Researcher: The target is glutaredoxin from Carboxydothermus, with the sequence MAKIELFSTPTCPYCRLVRNFLQEKGLNFTDYDITKDLDAFERMFKTTGYTTVPTLIINDKEVIIGLDEERILKAVNES

The starting antibody Fv, numbered sequentially along its heavy chain (HC) and light chain (LC), is VH: DVKLQESGGGLVQPGGSLKLSCAASGFTFSKSAMSWVRQTPEKRLEWVAYIAADGSETYYPDTVKGRFTISRDNAKNTLYLQMNSLKEDTAMYYCARNYITEYYGLLIDVWGAGTTVTVSS VL: DIQMTQSPSSLSASLGGKVTITCKASQDIRNNLAWYQHKPGKGPRLLIHYASILQPGIPSRFSGSGSGRDYSFSISNLEPEDIATYYCLQNARYFTFGGGTKLEIK

In silico complex, binder last:
Amino acid sequence: MAKIELFSTPTCPYCRLVRNFLQEKGLNFTDYDITKDLDAFERMFKTTGYTTVPTLIINDKEVIIGLDEERILKAVNES
Amino acid sequence: DVKLQESGGGLVQPGGSLKLSCAASGFTFSKSAMSWVRQTPEKRLEWVAYIAADGSETYYPDTVKGRFTISRDNAKNTLYLQMNSLKEDTAMYYCARNYITEYYGLLIDVWGAGTTVTVSS
Amino acid sequence: DIQMTQSPSSLSASLGGKVTITCKASQDIRNNLAWYQHKPGKGPRLLIHYASILQPGIPSRFSGSGSGRDYSFSISNLEPEDIATYYCLQNARYFTFGGGTKLEIK
């Protein structure tokens, strides 16, 4: 199904909201903690130019910043 | 105490080159990304280079891309900025530490006192 | 690219008073905004990050607020040591500084 990568931190409130949304929709995702996984941080920065979380990359192409439920579901359904 | 100390500034002619150094202490240098930020004569602050903690990635704004090269020597706790083809680059240059905040991402948290570069014919 | 418009460029205020400085971003930066204090001969000092979170050791008379594109920074109970230039920084996408505000105390 759709490949979902979430770049996050444990203490970021909007990261928790995004995480909860994905879980409630039954969507599988990989959750990268950028405070501990510096390679993940650098990949987020390289791919998107964004240096902040939450950031989603869906199917290696759609970049979604923050909790945008409509865009997330659209990107997942287009896989 | 985190300390960043820049050196290597000076007077240089247009088209010339200069290499800045920054000695770091008081933290694990190899685990922190680093930046160079400059203050122009008009007192504007401009980010000019970023390097990942292990040196694997670098980023530059378009104003200096291709002319400036950031590098680091983690064994010597030293950050560098090679500046070539100098033109409108007169500024105070600051070495700065990047920190990934547990809240929301990348920040610039500690700065050196700066070193002055003057490009003058 | 995200641009930052900081105002005013300078201001003068009395000891014990309050000042407010604003920054406006060209797009929503989701509170990814920091405030720095800069004094001659020193590097800038981080005061506030994520629009409103004080750095450890910064007095509570410094405060920040805002959301979206519009952010404010205030100093209450002004002291002589607050004479400085203040800058905002957006850190949502790369780094862009506001133009700075020079604070004088009369």

Modeller: All the structures and binding effects we discuss are computed predictions, not measurements.

Researcher: HC G105, in CDR-H3, only grazes target I34, T51 and T52. Does HC G105I reduce predicted binding?

Modeller: Yes, sharply, so the starting design stays. The mutant has no reliable docked structure. The loop may lack room for a branched side chain, or need a backbone shape that glycine adopts easily.

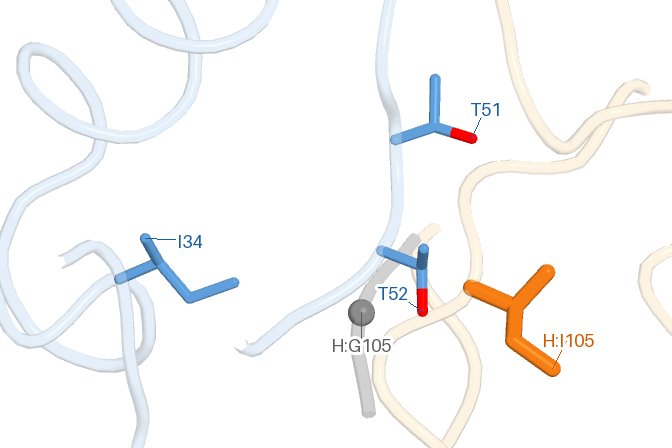
HC G105I near target I34, T51 and T52, with the old side chain gray, the new one orange and target residues blue. Here and below, any dashes link polar atoms that lie close in one sampled model; the text follows the consensus of the predictions, so the two can differ.

Researcher: LC A92, in CDR-L3, makes a backbone-to-backbone hydrogen bond with target T51. Does LC A92L weaken or strengthen the modelled grip?

Modeller: It strengthens it, and this becomes the best design so far. Leucine keeps that bond, adds another to T51 and rests against target Y50, T52 and I65. Nearby, target T52 trades a hydrogen bond with LC R30 for bonds with HC Y104 and LC N32. The larger side chain probably covers nonpolar surface that alanine cannot reach.

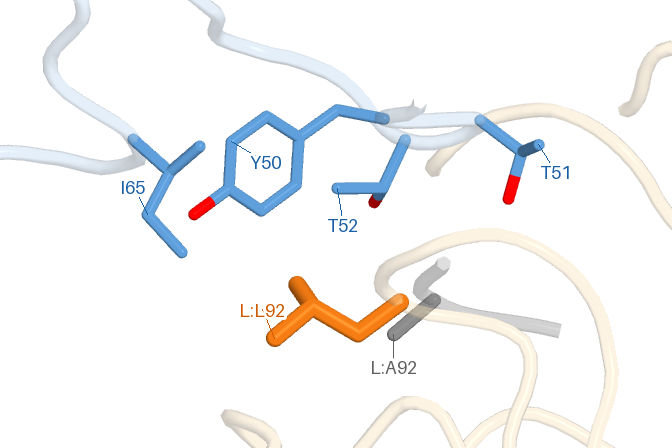
LC A92L with target Y50, T51, T52 and I65.

Researcher: Next door, LC R93 hydrogen-bonds to the backbone of target T48 and lies against G49 and Y50. Does LC R93S give the target a stronger partner than the best design so far?

Modeller: Yes, a stronger one in the predictions, and it carries forward. Serine still touches target Y50 and bonds to the G49 backbone instead. A short polar group may suit this loop, but several other contacts disappear, so the gain is not fully explained.

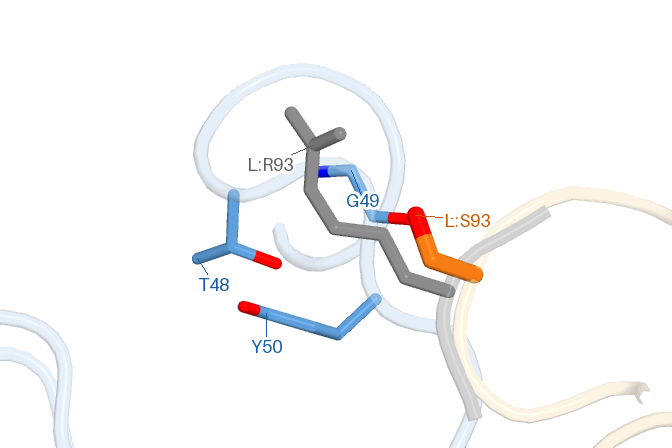
LC R93S with target T48, G49 and Y50.

Researcher: HC L106, in CDR-H3, sits against target F41 and T51 and pairs backbones with T51. LC N32, in CDR-L1, hydrogen-bonds to target T52. True or false: with HC L106S + LC N32F, predicted binding falls below the best design so far.

Modeller: True, far below, and both are dropped. No dependable binding mode emerges. Removing a nonpolar contact or swapping a polar group for a bulky ring could each be responsible.

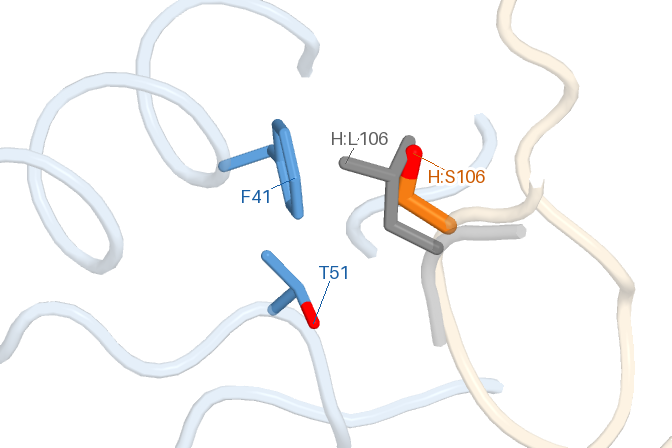
HC L106S, one of the two substitutions, with target F41 and T51.

Researcher: HC A33, in CDR-H1, has no consistent contact, while HC E57, in CDR-H2, forms a salt bridge with target K46. Is HC A33Q + HC E57Y predicted to strengthen or weaken binding?

Modeller: It is predicted to strengthen it, and both are kept. Glutamine reaches target E42 with a hydrogen bond, while tyrosine lies against F45 and K46. Framework residue HC W47 also meets target F45. Better coverage of this helix plausibly outweighs the lost salt bridge, though neither substitution can take the credit alone.

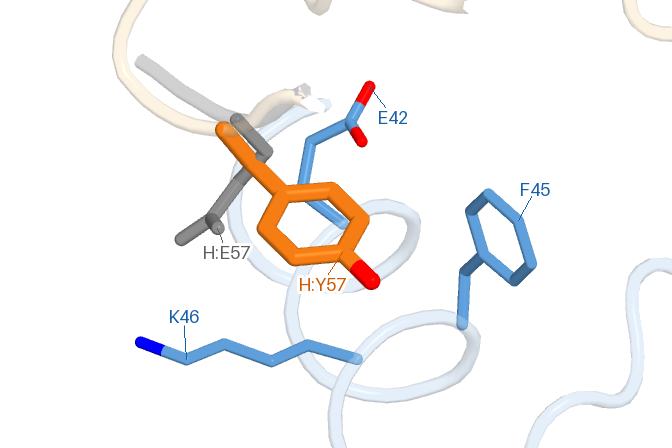
HC E57Y with target E42, F45 and K46.

Researcher: The backbone of HC E102, in CDR-H3, hydrogen-bonds to target T9 and T11. LC S93 bonds to target G49 and touches Y50. Is HC E102D + LC S93K an upgrade?

Modeller: More of a sidegrade in predicted binding, so neither is adopted here. Aspartate keeps both backbone bonds, which need no particular side chain. Lysine rests on target G49 and Y50 without serine's bond, but LC Y94 gains a backbone bond to G49, while LC L92 loses some contact. These changes may roughly cancel.

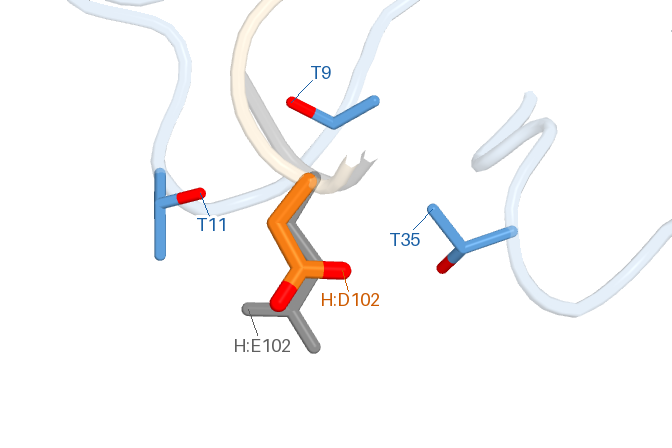
HC E102D with target T9, T11 and T35.

Researcher: HC Y57 covers target F45 and K46, and HC Y104, in CDR-H3, uses its backbone to bond with target T52 and V53. Does HC Y57D + HC Y104F reduce predicted binding?

Modeller: Yes, it does, and the pair is set aside. Phenylalanine preserves both backbone bonds. Aspartate gives up the ring's packing and puts negative charge near target E42, which also loses its bond to HC Q33. That makes HC Y57D the likelier cause, although it is not isolated.

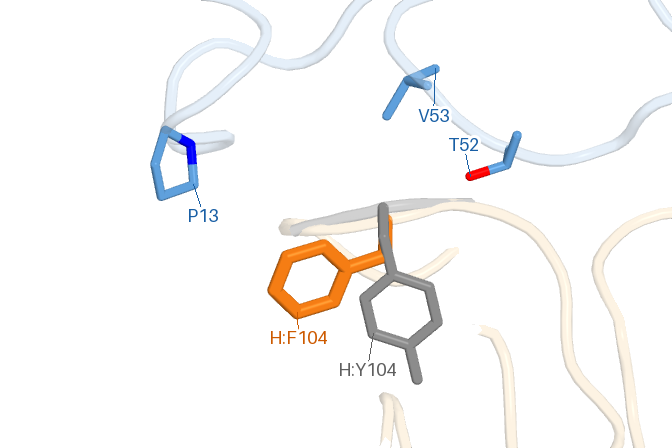
HC Y104F with target P13, T52 and V53.

Researcher: HC T101, in CDR-H3, brushes target T9 and T35, and HC E102 has its backbone bonds to T9 and T11. Does HC T101N + HC E102D loosen or tighten the modelled grip?

Modeller: It tightens it, making this the best design so far. Asparagine only skims target T9, and aspartate retains the backbone bonds. HC Y103 now packs against target P13, while two hydrogen bonds to T52 vanish. The loop may settle differently, but the contacts offer no clear explanation.

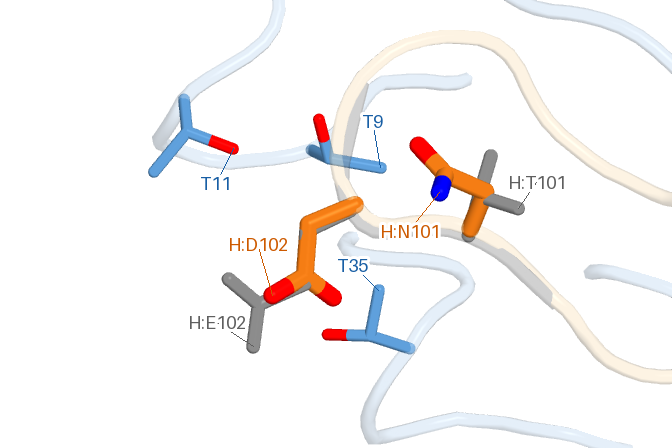
HC T101N + HC E102D with target T9, T11 and T35.

Researcher: HC Y104 pairs backbones with target V53, and LC Y94, in CDR-L3, lies against target F45 and G49. Does HC Y104W + LC Y94L make a stronger partner?

Modeller: No, it is predicted to be a much weaker one, and we keep neither. Tryptophan holds the V53 bond and adds a backbone bond to target T52. Leucine touches target F45 but leaves G49, and LC L92 loses a bond to T51. The lost tyrosine surface, the bulkier tryptophan or both may be at fault.

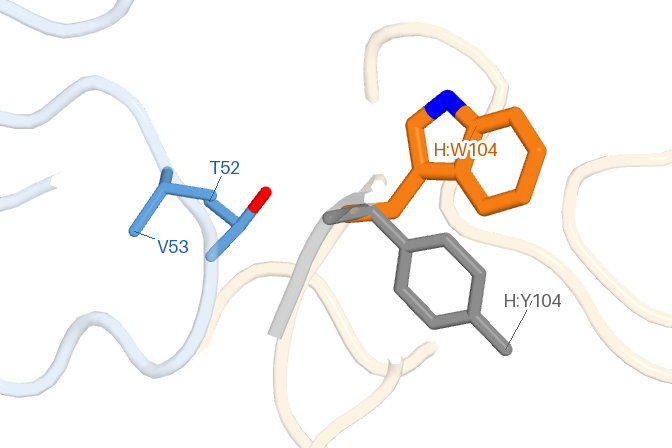
HC Y104W with target T52 and V53.

Researcher: HC L106 still contacts target F41 and T51, with a backbone bond to the latter. True or false: with HC L106Y alone, predicted binding falls below the best design so far.

Modeller: True, by a wide margin, so leucine stays. Tyrosine touches the same residues, but its backbone bond to target T51 is gone, as is the one between HC Y104 and target V53. The ring seems too large for the space and probably pushes CDR-H3 out of register.

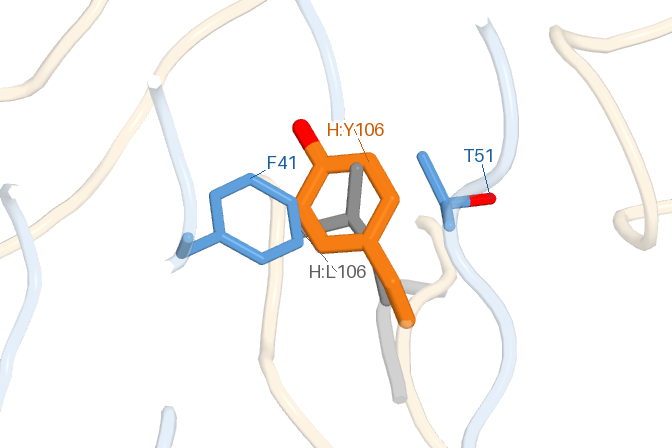
HC L106Y with target F41 and T51.

Researcher: HC L106 has those same contacts, and LC N32 now simply rests against target T52. On this background, is HC L106S + LC N32F predicted to strengthen or weaken binding?

Modeller: It is again predicted to weaken it greatly, and is not kept. This time there is a docked structure: serine retains the backbone bond to target T51 and touches F41, but no longer packs against T51. LC F32 stays on target T52. Serine may underfill the space that tyrosine overfills, though the LC substitution could contribute.

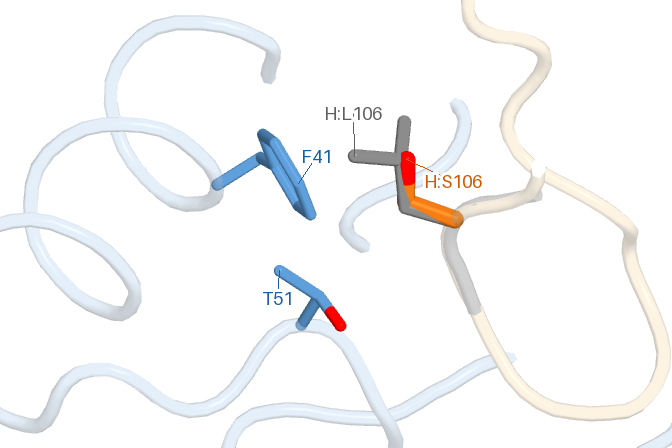
HC L106S on the updated design, with target F41 and T51.

Researcher: HC Y50, in CDR-H2, hydrogen-bonds to target E42 and lies against E42 and F45, while HC Y104 has its backbone bond to target V53. Is HC Y50F + HC Y104W an upgrade?

Modeller: No, a large predicted downgrade, so both tyrosines remain. Without the hydroxyl, HC F50 loses target E42 and keeps only F45. Tryptophan again bonds to target T52 and V53 through its backbone. The missing E42 bond is a plausible cause, but HC Y104W appears in two much weaker mutants and may share the blame.

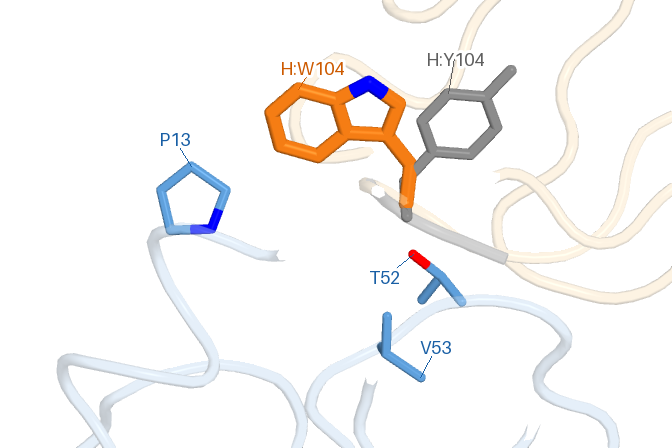
HC Y104W with target P13, T52 and V53.

Researcher: HC Y50 contacts target E42 and F45, while LC L92 covers target Y50 and I65 and bonds to T51. Does HC Y50K + LC L92G reduce predicted binding?

Modeller: Yes, severely, and neither carries forward. Lysine touches target F45 and forms a salt bridge with E42, but HC Q33 loses its bond there. Glycine keeps the backbone bonds, even adding one to target T52, yet leaves target Y50 and I65 uncovered. The new polar contacts apparently cannot replace the lost packing.

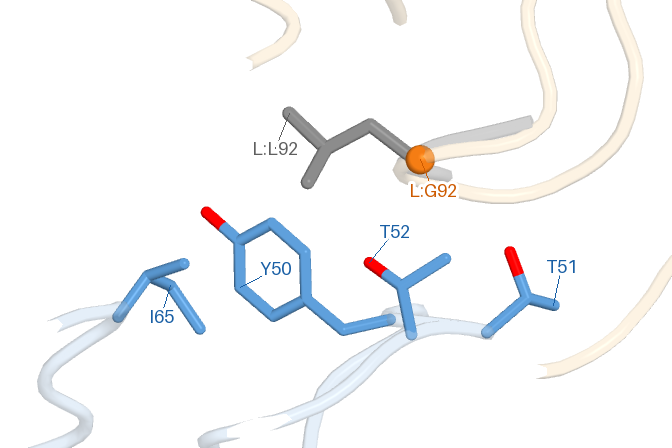
LC L92G with target Y50, T51, T52 and I65.

Researcher: LC Y94 lies across target F45 and G49. Does LC Y94T weaken or strengthen the modelled grip?

Modeller: It weakens it, so tyrosine stays. Like leucine earlier, threonine reaches target F45 but not G49, and an extra backbone bond from LC L92 to target T52 does not compensate. A broad ring seems needed to span both residues.

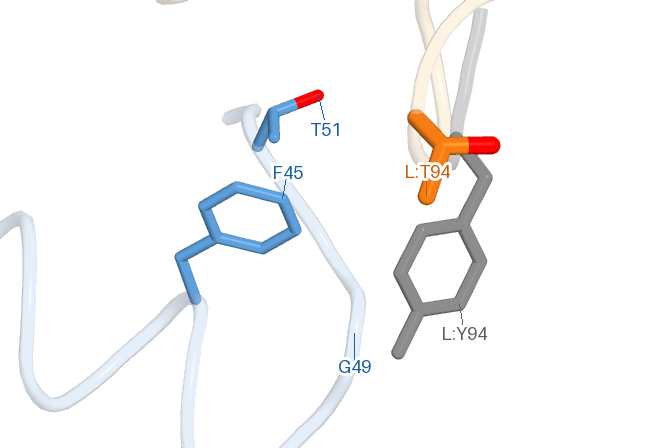
LC Y94T with target F45, G49 and T51.

Researcher: LC N31, in CDR-L1, makes no lasting contact with the target. Does LC N31K give a stronger partner?

Modeller: No, an equivalent one in the predictions, and it is not adopted. Lysine makes no lasting contact either, which probably explains why the added charge matters little.

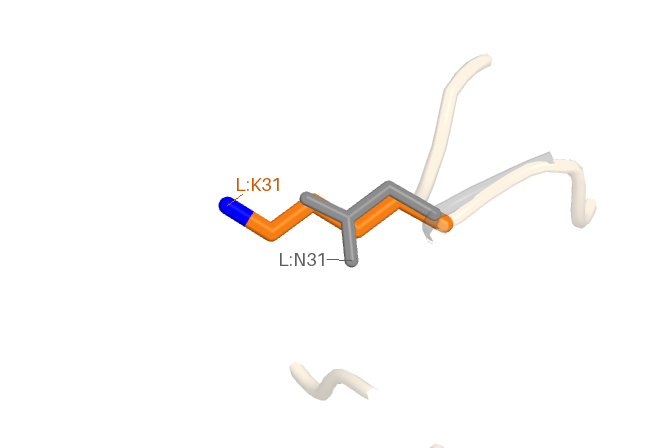
LC N31K, with no target residue close enough to be drawn.

Researcher: Which design is best overall?

Modeller: The one carrying HC A33Q + E57Y + T101N + E102D and LC A92L + R93S. It has a confidently modelled interface and is predicted to bind far better than the start. Its sequence is VH: DVKLQESGGGLVQPGGSLKLSCAASGFTFSKSQMSWVRQTPEKRLEWVAYIAADGSYTYYPDTVKGRFTISRDNAKNTLYLQMNSLKEDTAMYYCARNYINDYYGLLIDVWGAGTTVTVSS VL: DIQMTQSPSSLSASLGGKVTITCKASQDIRNNLAWYQHKPGKGPRLLIHYASILQPGIPSRFSGSGSGRDYSFSISNLEPEDIATYYCLQNLSYFTFGGGTKLEIK

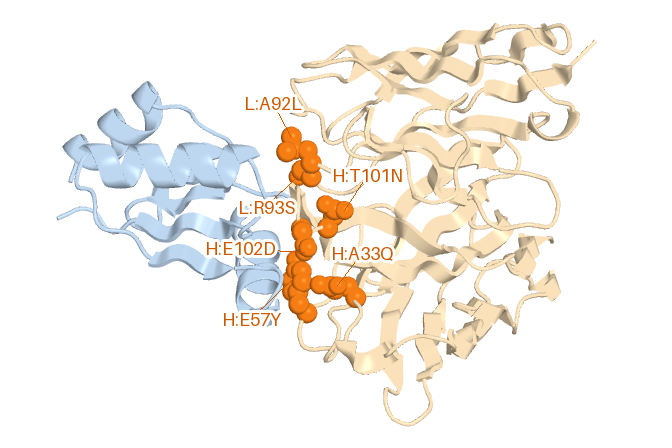
The whole final complex, with the target pale blue, the binder pale orange and side chains that differ from the start as orange spheres.

Researcher: What does this target want from a binder?

Modeller: On the helix bearing target E42, F45 and K46, the predictions favor aromatic cover from HC Y50, HC Y57 and LC Y94, with hydrogen bonds to E42 from HC Y50 and HC Q33. Along target G49 to V53, they favor backbone bonds from both CDR3 loops, supported by well-fitted leucines: HC L106 against target F41 and T51, and LC L92 against target Y50 and I65. Glycine suits HC 105 and serine suits LC 93. At target T9 and T11, the backbone of HC 102 makes the bonds with either acidic side chain.

The predictions argue against added bulk at HC 105 or 106 and against a smaller side chain at LC 94. Less certainly, because the evidence comes from paired substitutions, they disfavor shrinking HC L106 or LC L92, replacing HC Y50, putting tryptophan at HC 104, and placing aspartate at HC 57 beside target E42.